The target was an antibiotic biosynthesis monooxygenase from Desulfovibrio, possibly a single domain of it: MTSHVRVTAVLIALPGKSDAVKAAIETVVPHTRKEEGCIQYDPHRCTTDSNKFLFFEEWVSQDHLDAHLHQPHLLAFREKVSGLLAHAPEVLVWKPL

The starting binder was a 125-residue nanobody (VHH): QVQLVESGGGSVQAGGSLRLSCVASGDTSSIQVMGWFRQAPGKEREGVAALYTRSGRTYYADSVKGRFTVSLDNAKNTVYLQMNSLKPEDTALYYCAAASNLWAFIFRPDEYDYWGQGTQVTVSA

Here is the predicted structure of the unmutated complex.
């Protein structure tokens, strides 16, 4: 019985920083997709606000998600974007209805 | 709305053990990460151990790996820090902290929303 974990993460770039955020996302995505338990890791850019980005994520388990949050490539990503974002990302975990 | 209360500090000789406890109360269902931090006199507060509350996954600072163990008792809303093979350099005021945001860098104090008042650990040579 598989209890997959679904995540949304919203990042909002500071004015003039959205291309740098996009570049950082493009760098981290292939590393994240290689992680054990990564089922989906898909970044998106908002069509009505080019500073807003959204990740749709799916992980095999909560443990896999928590391990992802401490991976070197994600920590490096967080450092790279720390001065580029308007505030801390919104990260929510969801259950299917 | 979360309150954290530490206990279990004290004085021990080098090589000894202590077990710290941190009881969480209030809106504890919002807590995603529990961490232990310490601050020695004249030094900055540093991360010691952290635990993701939903999975139980744990992480440790290099200086305490193999000696300290963090664990959670969900029924009691209590996180523990088992400290073995204590050294004089482990002497510090130990703090329990909690974060509600999974984005938190688990060893950065400014990423934690709630803090206990601390419990003193003193290790004599």
């Amino acid at each position: 019985m598989t209890s997959h974990v679904r995540v949304t993460a919203v990042l909002i770039a500071l004015p003039g920083k959205s291309d740098a955020v996009k570049a950082a996302i493009e760098t981290v995505v292939p590393h994240t997709r290689k992680e054990e338990g990564c089922i989906q890791y898909d970044p998106h850019r908002c069509t009505t606000d080019s500073n807003k980005f959204l990740f749709f994520e799916e992980w095999v388990s909560q443990d896999h998600l928590d391990a992802h949050l401490h991976q070197p490539h994600l920590l490096a990503f967080r450092e790279k974007v720390s001065g580029l974002l308007a505030h801390a990302p919104e990260v929510l975990v969801w259950k299917p209805l | 709305q979360v309150q954290l209360v530490e206990s279990g500090g004290g004085s021990v000789q080098a090589g000894g053990s202590l077990r710290l406890s941190c009881v969480a109360s209030g809106d504890t269902s919002s807590i995603q990460v529990m961490g232990w931090f310490r601050q020695a006199p004249g030094k900055e507060r540093e991360g010691v151990a952290a635990l993701y509350t939903r999975s139980g996954r744990t992480y440790y600072a290099d200086s305490v790996k193999g000696r300290f163990t963090v664990s959670l008792d969900n029924a009691k809303n209590t996180v523990y820090l088992q400290m073995n093979s204590l050294k004089p350099e482990d002497t510090a005021l130990y703090y329990c902290a909690a974060a509600s945001n999974l984005w938190a860098f688990i060893f950065r104090p400014d990423e934690y929303d709630y803090w206990g008042q601390g419990t003193q650990v003193t290790v004599s040579a």

Residues are numbered sequentially along each chain, not by an antibody scheme. All structures and binding effects were computed rather than measured, and may be mistaken.

The site lay mainly on helices of the target. The binder's CDR2 met a largely polar stretch comprising target residues Q62, D63, D66, A67, L69 and H70. Its CDR3 shared L69 and H70 and extended to helical L75, F77, R78 and E79, loop residue P89 and strand residue V91. Each design was made from the running best and compared with it.

## Design 1: Y59F

With Y59F in the binder, the complex was predicted to be less stable. In CDR2, Y59 had packed against target H70, whereas the variant could not be placed reliably on the target. Phenylalanine keeps the ring and lacks only the hydroxyl, suggesting that this polar group mattered. The starting design remained the running best.

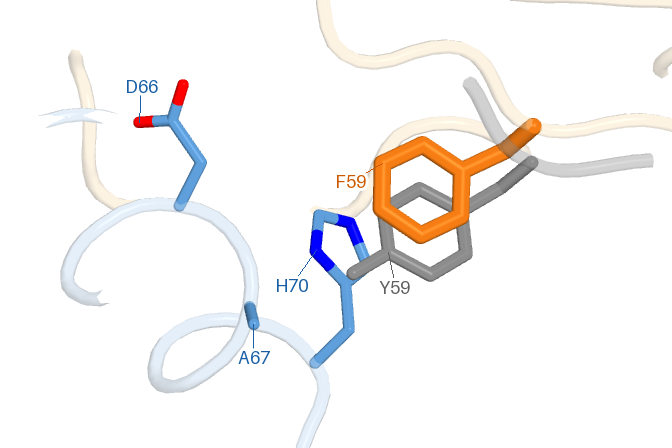
Y59F beside target D66, A67 and H70, with the old side chain in gray, the new one in orange and target residues in blue. In every panel, a dashed line is a polar contact in that particular model; some don't hold up in repeat predictions, and the text doesn't count them.

## Design 2: I106L

For I106L, predicted affinity went up. This CDR3 position packed against target H70 both before and after. The two side chains are equal in size and branch at different carbons, so leucine may have fitted the histidine ring or its own loop more comfortably. This design became the running best.

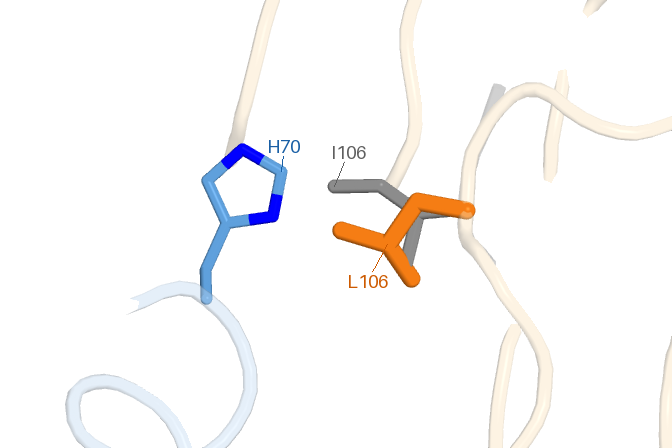
I106L with target H70.

## Design 3: D110E

Introducing D110E left the binder's predicted affinity about the same. Neither acid at this CDR3 position made a lasting contact with the target, and the substitution preserved the charge while adding one methylene. It was not carried forward.

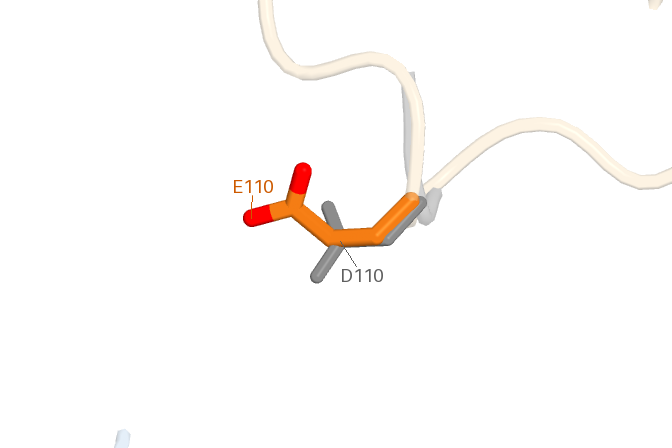
D110E, with no target residue near enough to draw.

## Design 4: Y52K

Once the binder acquired Y52K, the modelled complex was far less stable. In CDR2, Y52 had rested against target D66 and L69, and the variant had no dependable binding pose. Although lysine might seem a natural partner for D66, its flexible, charged side chain probably could not replace a broad ring against L69. Y52 was retained.

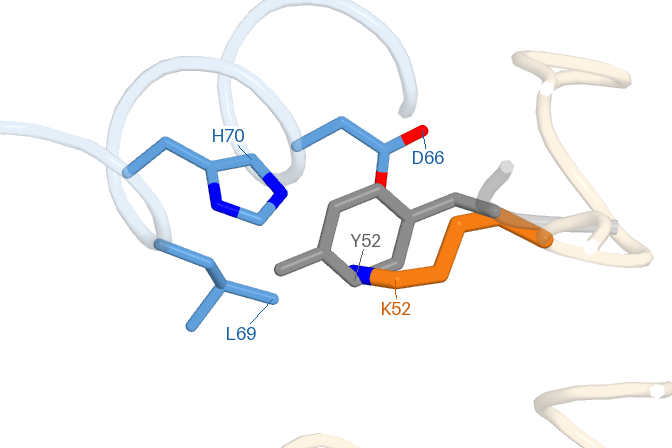
Y52K with target D66, L69 and H70.

## Design 5: S29F+S100T

Predicted affinity rose with S29F+S100T. Neither position 29 in CDR1 nor position 100 in CDR3 touched the target consistently, before or after, so direct contacts did not explain the gain. The larger side chains may have steadied the loops, but their separate effects were unknown. Both entered the running best.

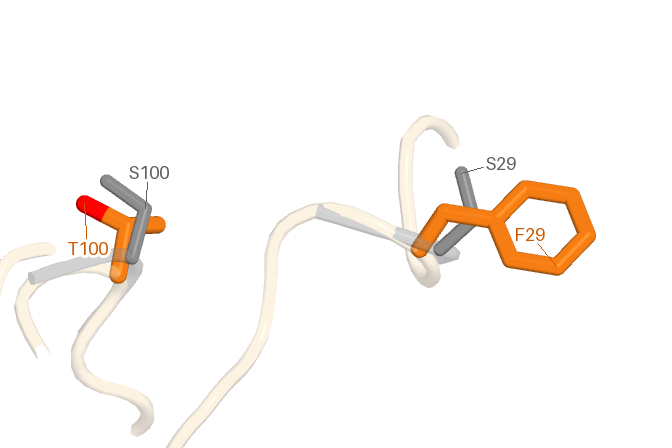
S29F+S100T, with no target residue within drawing range.

## Design 6: D110E

Introducing D110E into the updated running best again left predicted affinity essentially unchanged. Position 110 still had no stable contact with the target. Elsewhere, binder L102 regained packing against target V91, a starting contact that the running best lacked, but with no evident net benefit. D110 was kept.

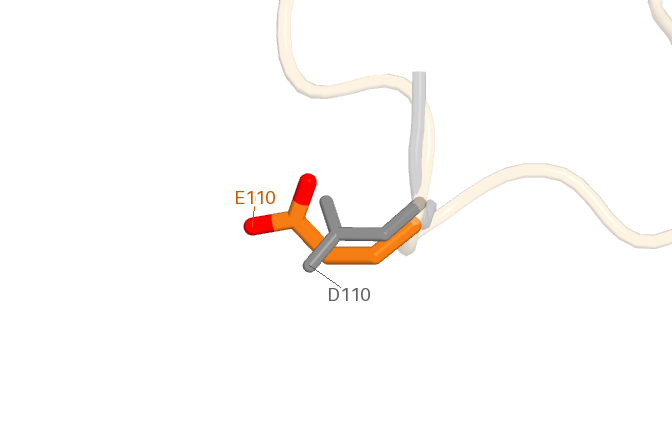
D110E, with no target residue close enough to show.

## Design 7: R108Q

With R108Q, the complex was expected to be much less stable. R108 in CDR3 had formed a salt bridge with target E79, and no reliable pose emerged for the variant. Glutamine can form hydrogen bonds but is shorter and neutral, so the result suggested that E79 needed a positive partner with sufficient reach. The substitution was discarded.

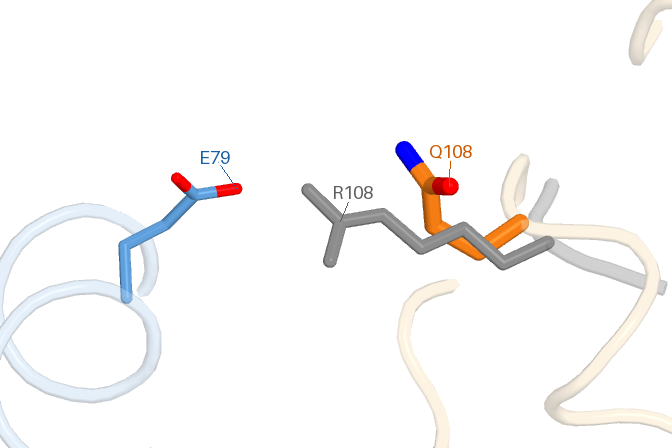
R108Q with target E79.

## Design 8: L102V+L106I

For L102V+L106I, predicted affinity fell sharply. In CDR3, L102 had packed against target L69 and L106 against target H70; afterwards the binder's position was uncertain. Valine shortened one hydrophobic side chain, while isoleucine reversed the favorable change of design 2. Either could have contributed, and both leucines stayed.

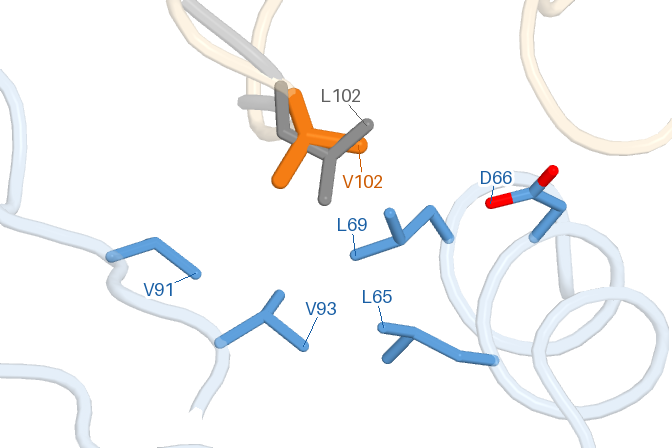
L102V with target L65, D66, L69, V91 and V93.

## Design 9: V33I

Introducing V33I raised the binder's predicted affinity. This CDR1 residue made no persistent target contact in either form, but binder L102 recovered its packing against target V91. The extra methyl group may have supported CDR3 indirectly. However, the same contact had appeared without benefit in design 6, so it was an incomplete explanation. V33I joined the running best.

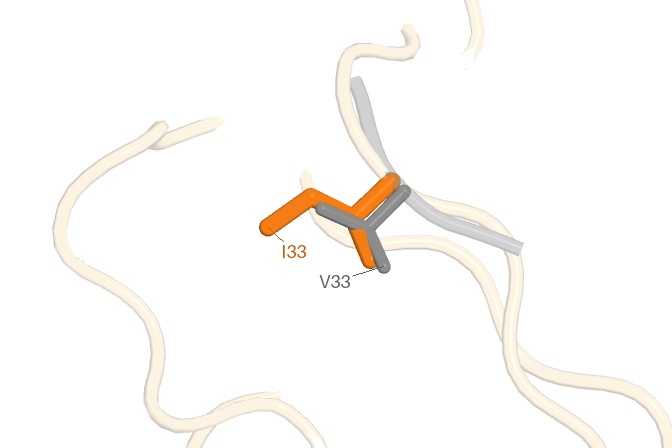
V33I, with no target residue near enough to draw.

## Design 10: L102G

When the binder acquired L102G, the predicted stability of the complex dropped steeply. L102 had lain against target L69 and V91, spanning a helix and a strand, and the variant yielded no trustworthy pose. Removing the side chain probably left this hydrophobic patch uncovered and may also have loosened CDR3. The running best was unchanged.

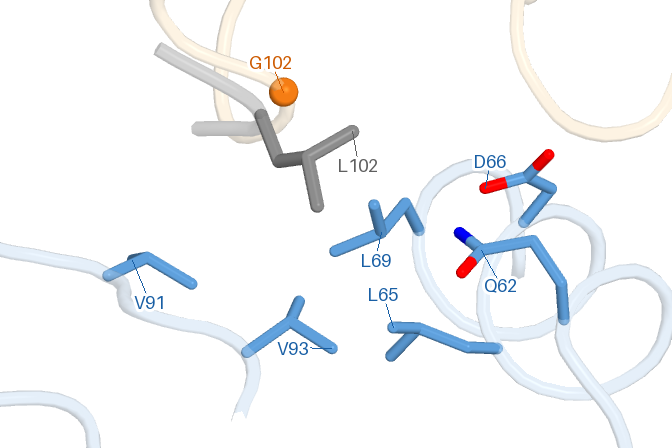
L102G with target Q62, L65, D66, L69, V91 and V93.

## Design 11: F105Y

Predicted affinity was far lower with F105Y. In the running best, F105 of CDR3 packed against target L75, R78 and E79, whereas tyrosine retained only R78. The added hydroxyl may have been too bulky or too polar for the space beside L75, displacing the ring. F105 was retained.

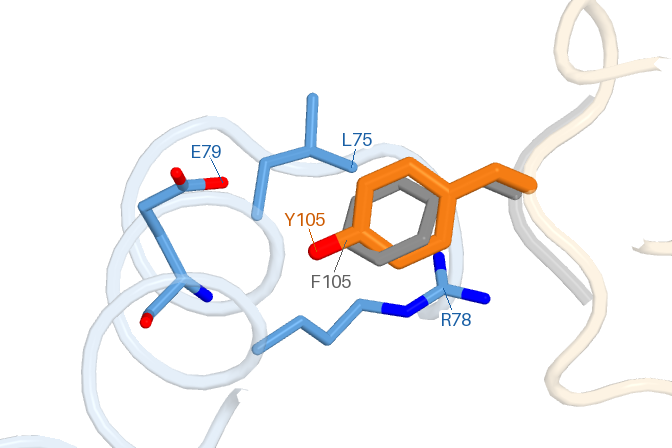
F105Y with target L75, R78 and E79.

## Design 12: W103E

Introducing W103E greatly lowered predicted affinity. W103 in CDR3 had packed against target F77, R78, P89 and V91 and shared a backbone hydrogen bond with R78. The variant could not be positioned with confidence. Despite the nearby arginine, this surface was mostly nonpolar, and a small, charged glutamate was probably a poor replacement for the indole ring. The substitution was dropped.

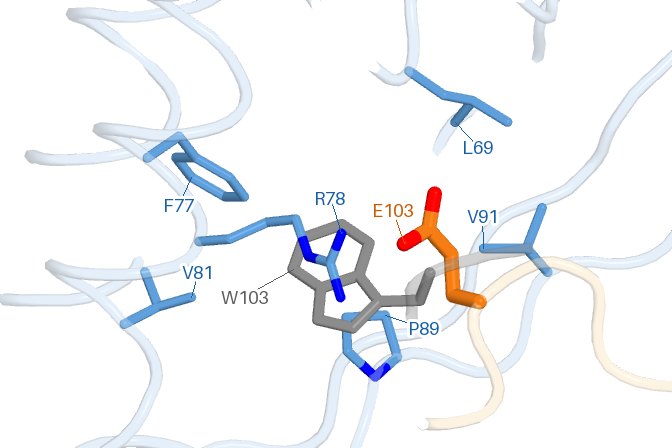
W103E with target L69, F77, R78, V81, P89 and V91.

## Design 13: Y52N+L102I

With Y52N+L102I, the complex was predicted to be far less stable. Binder Y52 had contacted target D66 and L69, and binder L102 had contacted L69 and V91; the variant had no well-defined pose. Asparagine removed a ring and isoleucine moved a branch, potentially disturbing two neighbors of L69 at once. Their effects could not be separated, and neither was kept.

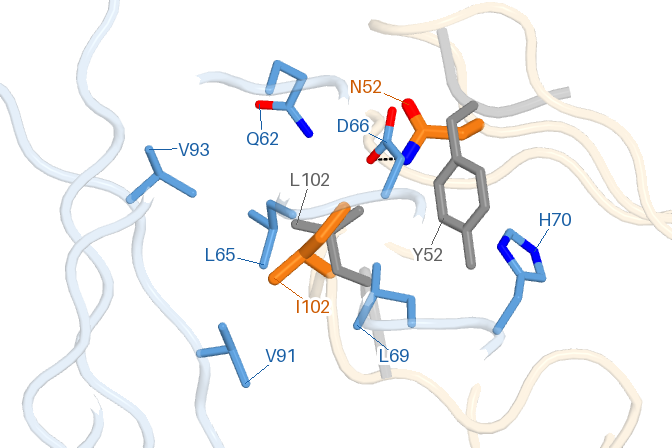
Y52N+L102I with target Q62, L65, D66, L69, H70, V91 and V93.

## Design 14: Y59F

For Y59F, now made in the current running best, predicted affinity went down again. This time F59 packed against target H70 just as Y59 had, so lost packing did not account for the decline. Both tests pointed to a role for the hydroxyl, although no hydrogen bond from it to the target was identified. Y59 stayed.

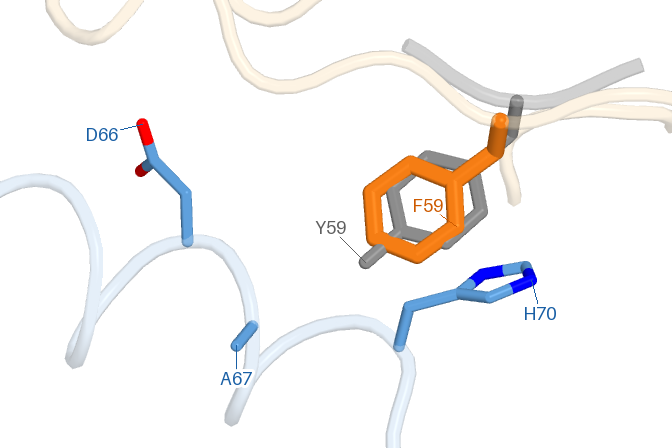
Y59F with target D66, A67 and H70.

## Design 15: Q32R+E111D

Introducing Q32R+E111D increased predicted affinity. Neither position 32 in CDR1 nor position 111 in CDR3 held a steady contact with the target, before or after. Elsewhere, binder L102 gained a backbone hydrogen bond with target R78, and binder W103 gained packing against target V81. The pair may therefore have adjusted how CDR3 was seated, though neither substitution could be credited alone. This design became the running best.

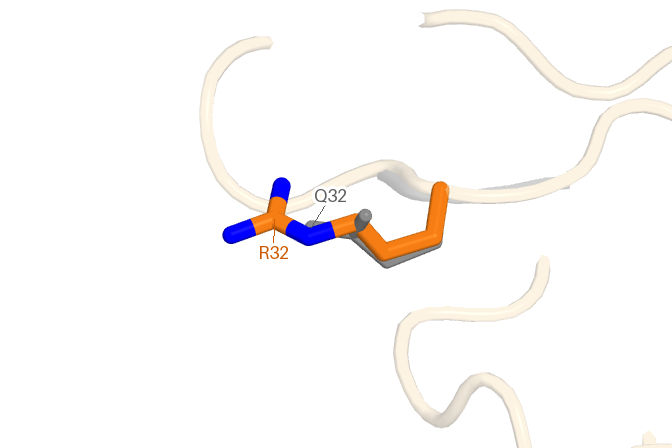
Q32R, with no target residue close enough to show.

## Design 16: R54D+S55L

Once the binder carried R54D+S55L, the computed complex was much less stable. In CDR2, R54 had packed against target Q62, while S55 had nestled against Q62, D63 and D66, hydrogen-bonding to D66 through both backbone and side chain. No convincing pose was obtained for the variant. Aspartate brought negative charge toward an acidic surface and leucine replaced a small hydroxyl side chain with nonpolar bulk, either of which could have been responsible. Neither was carried forward.

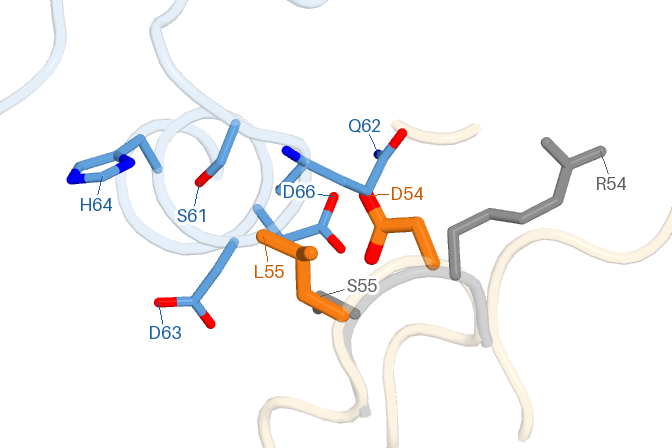
R54D+S55L laid onto the earlier design's pose, with target S61, Q62, D63, H64 and D66.

## Design 17: Y59S+F105W

Predicted affinity dropped markedly with Y59S+F105W. Binder Y59 had packed against target H70, and binder F105 against L75, R78 and E79; the variant's placement was unresolved. Serine removed one ring, while tryptophan enlarged another at a position that had already responded poorly to tyrosine. Lost packing and crowding were both plausible, and the pair was discarded.

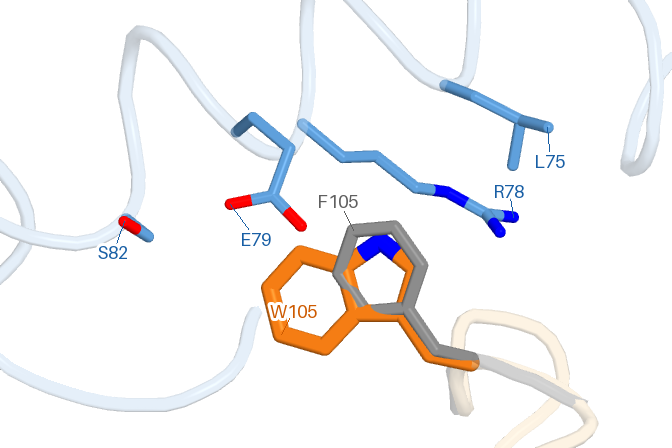
F105W laid onto the earlier design's pose, with target L75, R78, E79 and S82.

## Design 18: R57T

Introducing R57T lowered predicted affinity substantially. R57 in CDR2 had formed a salt bridge with target D63 and packed along D66 and A67, and the variant lacked a reliable pose. Short, neutral threonine presumably supplied neither the charge nor the reach for these contacts. R57 was retained.

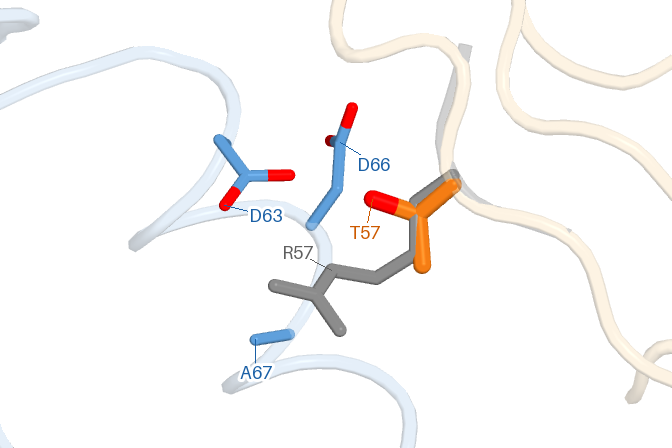
R57T laid onto the earlier design's pose, with target D63, D66 and A67.

## Final design and site preferences

The best overall was design 15, carrying S29F+Q32R+V33I+S100T+I106L+E111D: QVQLVESGGGSVQAGGSLRLSCVASGDTFSIRIMGWFRQAPGKEREGVAALYTRSGRTYYADSVKGRFTVSLDNAKNTVYLQMNSLKPEDTALYYCAAATNLWAFLFRPDDYDYWGQGTQVTVSA

It was predicted to bind far better than the starting nanobody, with moderate confidence in the modelled interface. That interface also included a hydrogen bond from binder N101 to the backbone of target P89.

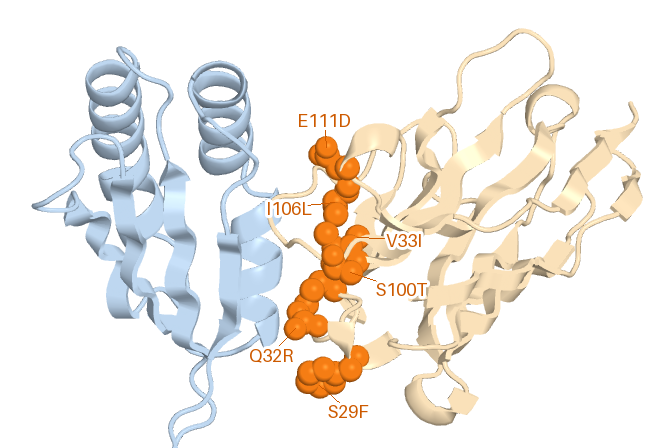
The whole final complex, with the target in pale blue, the binder in pale orange and side chains differing from the start as orange spheres.

The predictions favored a binder that met the target's acids with long, positive side chains: R57 for target D63 and R108 for target E79. Between these, they favored tyrosine at binder position 52 against D66 and L69, and tyrosine at 59 and leucine at 106 against H70. The hydrophobic part of the site suited binder L102 against L69 and V91, the large ring of W103 against F77, R78, V81 and P89, and the unsubstituted ring of F105 against L75, R78 and E79. Binder R54 and the small, hydrogen-bonding S55 also appeared worth keeping, although they were changed only together.

The predictions disfavored shortening and neutralizing either salt-bridging arginine, replacing the rings at 52 or 103 with charged side chains, and removing the side chain at 102. Even a single hydroxyl mattered, whether removed at 59 or added at 105. Modelled gains came instead from one subtle change of shape at 106 and from CDR1 and CDR3 substitutions outside the direct interface, with the main contacting residues left in place.